Researcher: The target is an HTH iclR-type domain-containing protein from Microbacteriaceae, or possibly one domain of it: MADLSCLELQLALNTVEGVELMRALDSGPLTLSDLGRHTGVDVLPLARITRTLMGYGVLVRRQNGEYARTDISAREAVAH

The starting binder is an antibody Fv: VH: QVQLQQSGAELVKPGASVKLSCKASGYTFTDYPINWVRQRPEQGLEWIGWIVPRNGKTQYNEKFKGKATLTTDTSSSTAYMQLSRLTSEDSAVYFCARFDYPRMKVYWGQGTLVTVSA VL: DIVMTQSPATLSVTPGDRVSLSCRASQSIGTRLHWYQQKSHESPRLLIKYAGQLASGIPSRFSGSGSGSDFTLSINSVEPEDVGVYYCQNDATWTLTFGAGTKLELK

A model of the two together, with the target as the first chain:
């Protein structure tokens, strides 16, 4: 049985907003406003999703404010 | 290849509304936002707003709130802009565009001339 | 909103001249500044992205420089085909803003 933190990751990644955020990042690092323009996700949900994905090591926030995918895939994060 | 094909020129009277179209091809329409830009004679380019086709979310330049309404029809891969309560100051060329980040590729429609004449 | 100020409004040149066009932002925008060329009766064409990166298919006589709030577009040897209006544009925030443009014309 997944713990509560693993369940939270699965919920973030299985939403339309999470899927669209991860797809937008396929082309490279994006700022929060770039993510908003690409996805149409409002700033509060967007901040929550990015925070969750950073907590699981799926995203990293660079010093310039850009968000980037790490080498850890969503499936790898959930399995561990 | 990405193309944005805009509807033809419009000649309309003051007080009327007009709905301009921008048909996208060569890519998955729901994956990218569509921006709209106005160009009045001798005043340059003005950003009007963007729309995300997948969920219908919009962001408007404050100047155009109440003037412009952005919509899409995903089944026809077409973005629309309705302009309401037209005046002569709305006479311009209107462009649709797709701005790609982070690579910053830009795809422009050919523009639609709107002329508001009494 | 971030105001983009371009100067000069009009620049008259002779082919072969080296020219520079100025764009200033009302606040720091880092390198979130792009340059477009628009020829008569055409859609805008991206020339320079992210302040200094040449867009695909753009001749090397075009270059961009600057960061923060002061930016320059340079043409190191103007050709007759370069006639048109040049716009800077920022996208550092959730909205987009264009400058008023610099018209480049031949003497």
């Amino acid at each position: 049985m997944a713990d509560l933190s693993c369940l939270e990751l699965q919920l973030a990644l299985n939403t339309v907003e999470g899927v669209e955020l991860m797809r937008a990042l396929d082309s490279g690092p994006l700022t929060l406003s770039d993510l908003g323009r690409h996805t149409g996700v409002d700033v509060l949900p967007l901040a929550r999703i990015t925070r969750t994905l950073m907590g699981y090591g799926v995203l990293v926030r660079r010093q310039n404010g850009e968000y980037a995918r790490t080498d850890i895939s969503a499936r790898e994060a959930v399995a561990h | 290849q990405v193309q944005l094909q805009q509807s033809g020129a419009e000649l309309v009277k003051p007080g009327a509304s007009v709905k301009l179209s921008c048909k996208a091809s060569g890519y998955t329409f729901t994956d990218y936002p569509i921006n709209w830009v106005r160009q009045r004679p001798e005043q340059g380019l003005e950003w009007i707003g963007w729309i995300v086709p997948r969920n219908g979310k919009t962001q408007y330049n404050e100047k155009f709130k109440g003037k412009a309404t952005l919509t899409t029809d995903t089944s026809s891969s077409t973005a629309y802009m309705q302009l309401s309560r037209l005046t002569s100051e709305d006479s311009a060329v209107y462009f649709c565009a797709r701005f790609d980040y982070p690579r910053m590729k830009v795809y422009w429609g050919q523009g639609t001339l709107v002329t508001v004449s009494a | 909103d971030i105001v983009m100020t371009q100067s000069p409004a009009t620049l008259s040149v002779t082919p072969g001249d080296r020219v520079s066009l100025s764009c200033r932002a009302s606040q720091s925008i880092g390198t979130r500044l792009h340059w477009y060329q628009q020829k008569s009766h055409e859609s805008p064409r991206l020339l320079i992205k992210y302040a200094g990166q040449l867009a695909s298919g753009i001749p090397s006589r075009f270059s961009g420089s600057g960061s923060g709030s002061d930016f320059t577009l340079s043409i190191n040897s103007v050709e007759p085909e370069d006639v048109g209006v040049y716009y800077c544009q920022n996208d550092a925030t959730w909205t987009l803003t264009f400058g008023a443009g610099t018209k480049l014309e031949l003497k």

Where does it sit?

Modeller: On the target's helical stretch from Ser33 to Thr39, the flanking loops, and a neighbouring helix carrying Glu20. Numbering is sequential along each chain; residues called heavy or light are the antibody's, and the rest are the target's. All structures and outcomes here are model predictions, untested by experiment.

Researcher: Each variant builds on the best design so far, the parent sequence. Rate asparagine in place of heavy Tyr101, in CDR-H3: helps, hurts or neutral?

Modeller: It is predicted to help, and is kept. Like tyrosine, asparagine lies against Asp34 and hydrogen-bonds to His38 through its backbone, but it adds a hydrogen bond to Arg37. Heavy Arg103 also reaches Ser27. A small amide probably suits these charged neighbours better than a bulky ring.

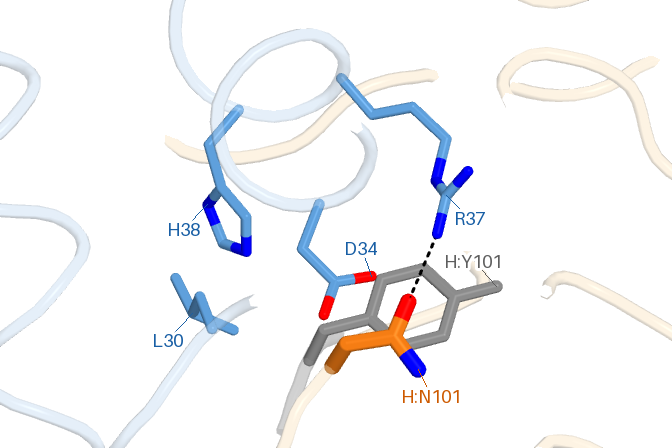
Asparagine (orange) in place of heavy Tyr101 (gray), with the target's Leu30, Asp34, Arg37 and His38 in blue. Each close-up shows one of several predicted models, with close polar atoms joined by dashes; a bond that most other predictions lack is treated as absent in the text.

Researcher: With alanine for heavy Pro33 and methionine for heavy Ile34, both in CDR-H1, is binding stronger or weaker?

Modeller: Stronger, by prediction, and both carry forward. Proline rests on Arg37, whereas alanine only grazes it; heavy position 34 has no lasting target contact either way. Heavy Val52 now meets Arg37, and heavy Asn55 meets Gly40. The loops may settle differently, but neither mutation can be credited alone.

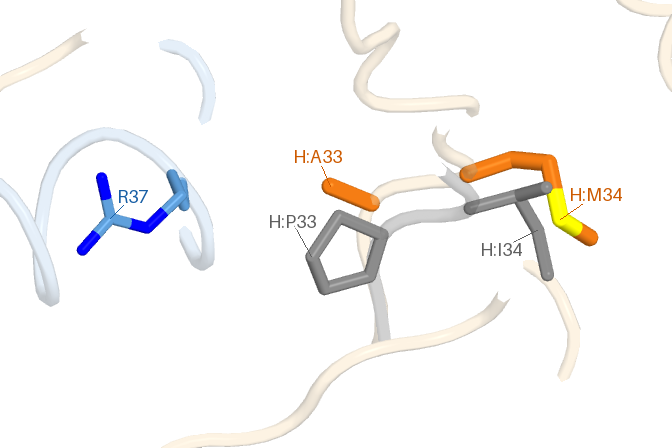
Alanine and methionine in place of heavy Pro33 and Ile34, with the target's Arg37.

Researcher: Describe how glutamine in place of heavy Trp50, in CDR-H2, compares with the parent sequence.

Modeller: It is predicted to bind far more weakly, so tryptophan stays. Glutamine still touches Arg37 and adds a hydrogen bond to its backbone, while heavy Gln59 bonds to the Gly36 backbone. However, heavy Val52 loses Arg37 and Gly40, and heavy Arg54 no longer rests against Glu20. The new bonds apparently cannot replace a broad aromatic surface beside arginine.

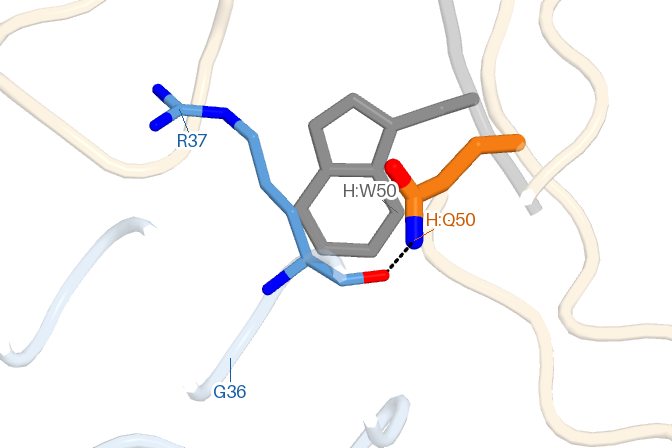
Glutamine in place of heavy Trp50, with the target's Gly36 and Arg37.

Researcher: Does histidine in place of light Thr93, in CDR-L3, make binding tighter?

Modeller: No, predicted binding is about the same, and threonine remains. Both residues hydrogen-bond to Arg37 through their backbone, which may explain why the side chain matters little here.

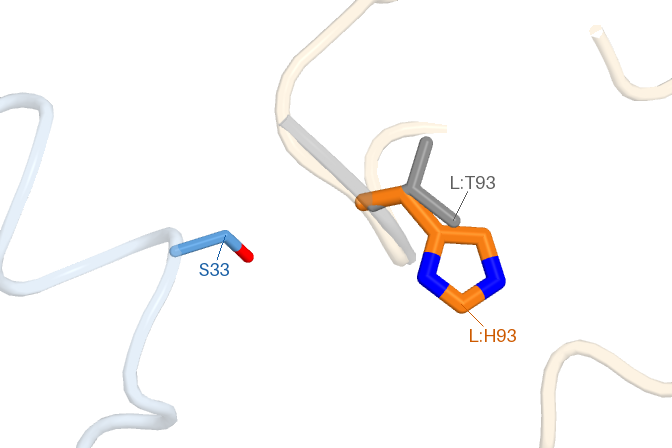
Histidine in place of light Thr93, with the target's Ser33.

Researcher: How do you rate aspartate in place of heavy Trp50?

Modeller: It is predicted to hurt badly, and is dropped. Aspartate could in principle pair with Arg37, which tryptophan lies against, but no reliable pose emerges, so its contacts are unknown. Together with the glutamine variant, this suggests the position needs a large ring more than a polar partner.

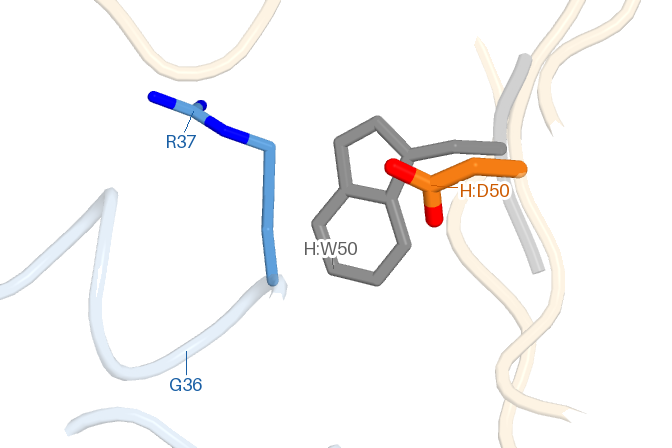
Aspartate in place of heavy Trp50, laid onto the earlier design's pose, with the target's Gly36 and Arg37.

Researcher: Valine for heavy Asp31 in CDR-H1, plus aspartate for heavy Val52 in CDR-H2: stronger or weaker?

Modeller: Far weaker in the prediction, so neither is kept. In the parent sequence, heavy Asp31 just brushes His38, and heavy Val52 sits against Arg37 and Gly40. The variant cannot be placed with confidence. Burying a charge where valine sits could be costly, but the two effects cannot be separated.

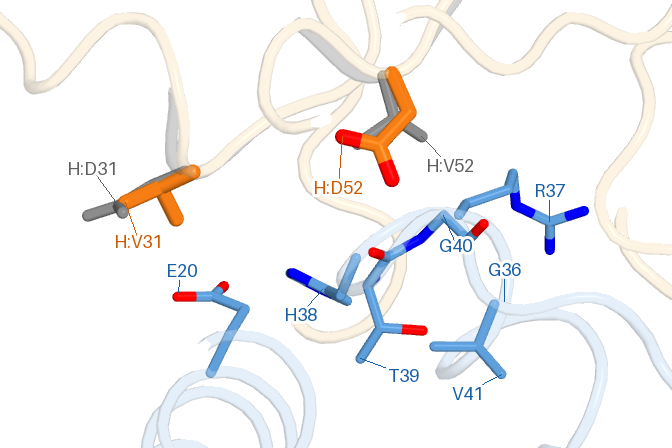
Valine and aspartate in place of heavy Asp31 and Val52, laid onto the earlier design's pose, with the target's Glu20 and Gly36 through Val41.

Researcher: How does a variant with phenylalanine for heavy Asp31 and proline for heavy Tyr32 compare?

Modeller: It is expected to bind more tightly, and becomes the parent sequence. Where aspartate hardly reaches His38, phenylalanine spreads across Val16, Glu17, Glu20 and Thr39. Proline keeps tyrosine's contact with His38. Heavy Ala33 gains a backbone-to-backbone hydrogen bond with Arg37, heavy Asn55 bonds to Glu17, and heavy Val52 trades Arg37 for Thr39. Heavy Arg54 loses Glu20, salt bridge included. The ring plausibly covers nonpolar atoms on an acidic face unsuited to aspartate, while proline may shape the loop, so the gain belongs to the pair.

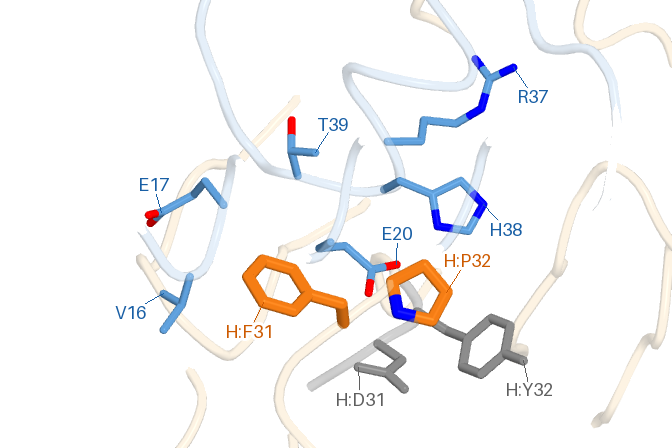
Phenylalanine and proline in place of heavy Asp31 and Tyr32, with the target's Val16, Glu17, Glu20, Arg37, His38 and Thr39.

Researcher: Does asparagine for heavy Phe31, with tyrosine for heavy Pro102 in CDR-H3, bind more tightly?

Modeller: No, far less tightly by prediction, and both are discarded. Asparagine hydrogen-bonds to Glu20 and touches His38, but lacks the ring's broad coverage. Tyrosine keeps Ser27 and reaches His38, giving up proline's contacts with Gly28 and Leu30. Heavy Asn101 loses Asp34 and its bond to His38, and heavy Asn55 loses Glu17. New bonds from CDR-H2 to the Thr39 and Gly40 backbone seem not to compensate. Either mutation, or both, could be responsible.

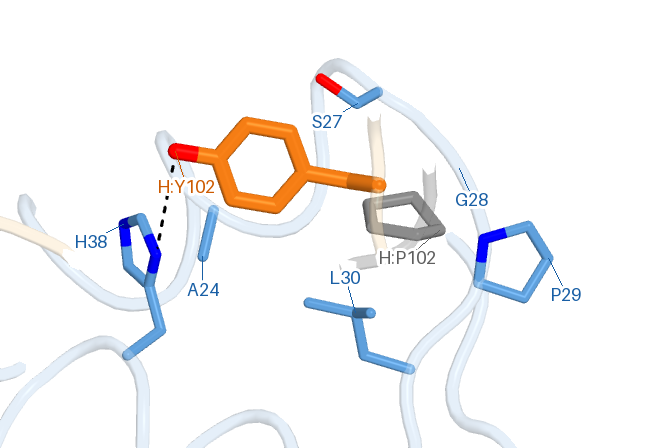
Tyrosine in place of heavy Pro102, with the target's Ala24, Ser27 through Leu30, and His38.

Researcher: Rate glutamine in place of light Trp94, in CDR-L3.

Modeller: It helps in the model, and joins the parent sequence. Tryptophan lies against Ser33, Gly36, Val43 and Leu46; glutamine gives up that packing and hydrogen-bonds to Ser33 through its own backbone. A smaller side chain may let the loop approach more comfortably, though the contacts do not fully explain the gain.

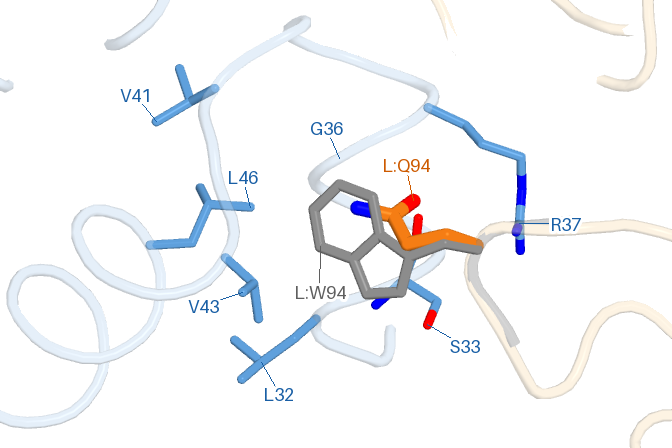
Glutamine in place of light Trp94, with the target's Leu32, Ser33, Gly36, Arg37, Val41, Val43 and Leu46.

Researcher: Tyrosine in place of heavy Arg54, in CDR-H2: stronger or weaker?

Modeller: Predicted binding is weaker, so arginine stays. Arginine touches Val16, and tyrosine touches Glu17 as well. However, heavy Ala33 no longer rests against Arg37, and light Gln94 loses its bond to Ser33. A positive charge may suit this acidic helix even without a salt bridge.

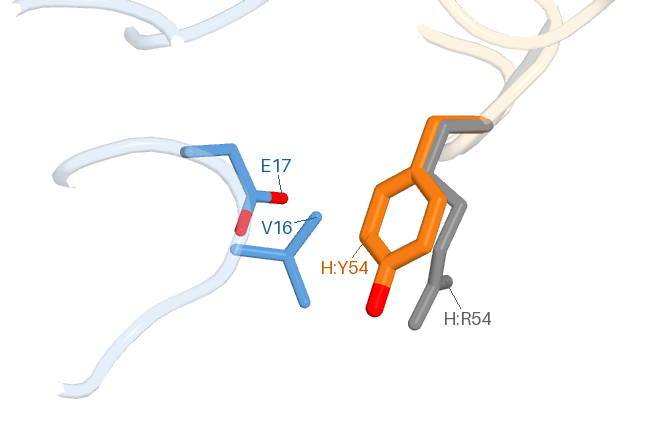
Tyrosine in place of heavy Arg54, with the target's Val16 and Glu17.

Researcher: And how does glutamate in place of heavy Arg54 compare with the parent sequence?

Modeller: It is modelled as binding more weakly, and is set aside. Glutamate keeps the Val16 contact. Elsewhere, Arg37 gains a salt bridge with light Asp91 and a hydrogen bond with heavy Asn101, and heavy Phe31 reaches His38. But heavy Asn101 loses its bond to His38, and heavy Ala33 and Val52 lose packing against Arg37 and Gly40, respectively. Both replacements remove a positive charge near Glu17 and Glu20, a plausible shared cause.

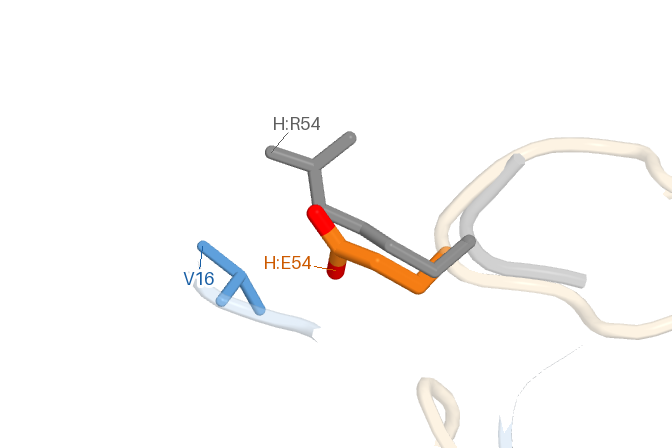
Glutamate in place of heavy Arg54, with the target's Val16.

Researcher: Does asparagine in place of heavy Lys57, also in CDR-H2, tighten binding?

Modeller: No, it is predicted to loosen it, and lysine is retained. Both touch Gly40, but asparagine trades the salt bridge with Asp42 for a hydrogen bond to the Gly40 backbone. The charge pair appears to be worth more.

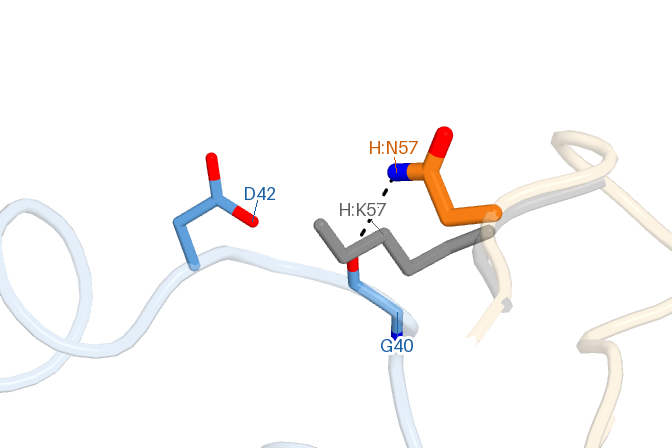
Asparagine in place of heavy Lys57, with the target's Gly40 and Asp42.

Researcher: Lysine for heavy Pro102, together with serine for light Thr93: helps, hurts or neutral?

Modeller: The pair hurts greatly in the prediction, and is not adopted. Lysine keeps Leu30 but exchanges Ser27 and Gly28 for Ala24 and His38. Serine preserves the backbone bond to Arg37. Light Asp91 gains a salt bridge with Arg37, while light Arg32 loses one with Glu66, heavy Asn101 loses its His38 bond, and heavy Ala33 loses packing against Arg37. Since light position 93 tolerates histidine, losing the compact, rigid proline is the likelier cause, though it is not isolated.

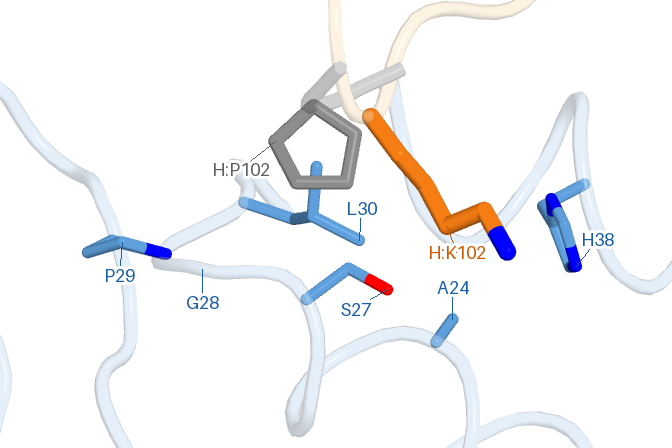
Lysine in place of heavy Pro102, with the target's Ala24, Ser27 through Leu30, and His38.

Researcher: With lysine in place of light Leu96, in CDR-L3, is binding stronger or weaker?

Modeller: Much weaker, the model predicts, so leucine stays. Both lie against Arg37, but lysine brings a positive charge close to it. Heavy Arg103 gains Ser27, while heavy Ala33 loses packing against Arg37 and heavy Asn101 its bond to His38. Repulsion probably unsettles the centre of the interface.

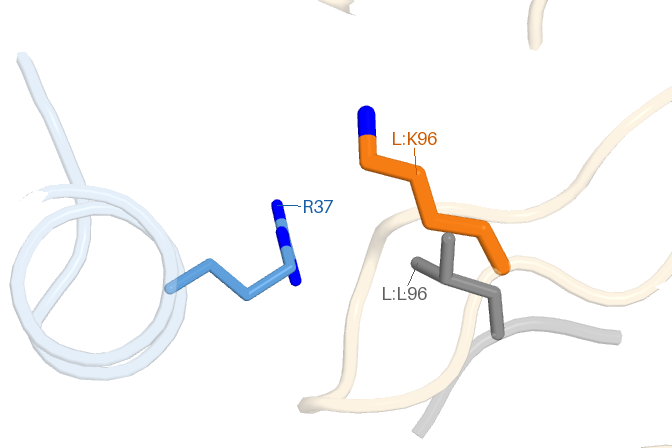
Lysine in place of light Leu96, with the target's Arg37.

Researcher: Describe how arginine in place of heavy Phe31 compares with the parent sequence.

Modeller: It is expected to bind more weakly, and phenylalanine remains. Arginine leaves the patch of Val16, Glu17, Glu20 and Thr39, instead hydrogen-bonding to His38 and the Arg23 backbone. Heavy Arg54 regains contact with Glu20 and heavy Asn55 switches from Glu17 to the Gly40 backbone, while the light chain loses its links to Glu66 and Ser33. Despite the nearby acids, covering this patch seems to matter more than adding positive charge.

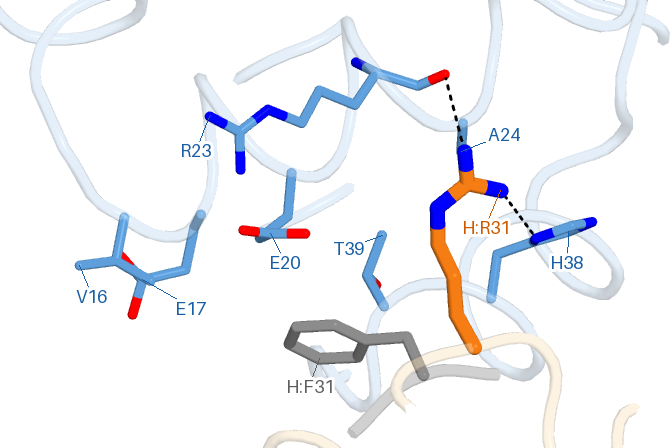
Arginine in place of heavy Phe31, with the target's Val16, Glu17, Glu20, Arg23, Ala24, His38 and Thr39.

Researcher: Which design is best overall?

Modeller: The one carrying heavy Phe31, Pro32, Ala33, Met34 and Asn101, with light Gln94: VH: QVQLQQSGAELVKPGASVKLSCKASGYTFTFPAMNWVRQRPEQGLEWIGWIVPRNGKTQYNEKFKGKATLTTDTSSSTAYMQLSRLTSEDSAVYFCARFDNPRMKVYWGQGTLVTVSA VL: DIVMTQSPATLSVTPGDRVSLSCRASQSIGTRLHWYQQKSHESPRLLIKYAGQLASGIPSRFSGSGSGSDFTLSINSVEPEDVGVYYCQNDATQTLTFGAGTKLELK

It is predicted to bind far better than the starting antibody, with a confidently modelled interface.

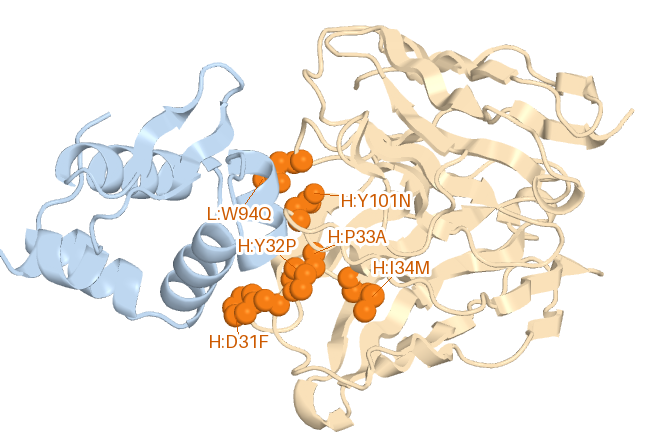
The whole final complex, with the target pale blue, the binder pale orange and side chains that differ from the start as orange spheres.

Researcher: What does this target want from a binder?

Modeller: The predictions favor enclosing Arg37 with an aromatic ring at heavy 50, a nonpolar side chain at light 96, and backbone hydrogen bonds from heavy 33 and light 91 and 93. They prefer small or moderate amides to rings at heavy 101 and light 94, and phenylalanine at heavy 31 over the Val16 patch. Positive residues suit heavy 54, near the acidic helix, and heavy 57, opposite Asp42. Heavy Val52 and Pro102 look worth keeping, although that evidence comes only from paired mutations.

They disfavor positive charge at light 96 beside Arg37, smaller polar residues at heavy 50, and giving up the Asp42 salt bridge or the ring at heavy 31 for extra hydrogen bonds.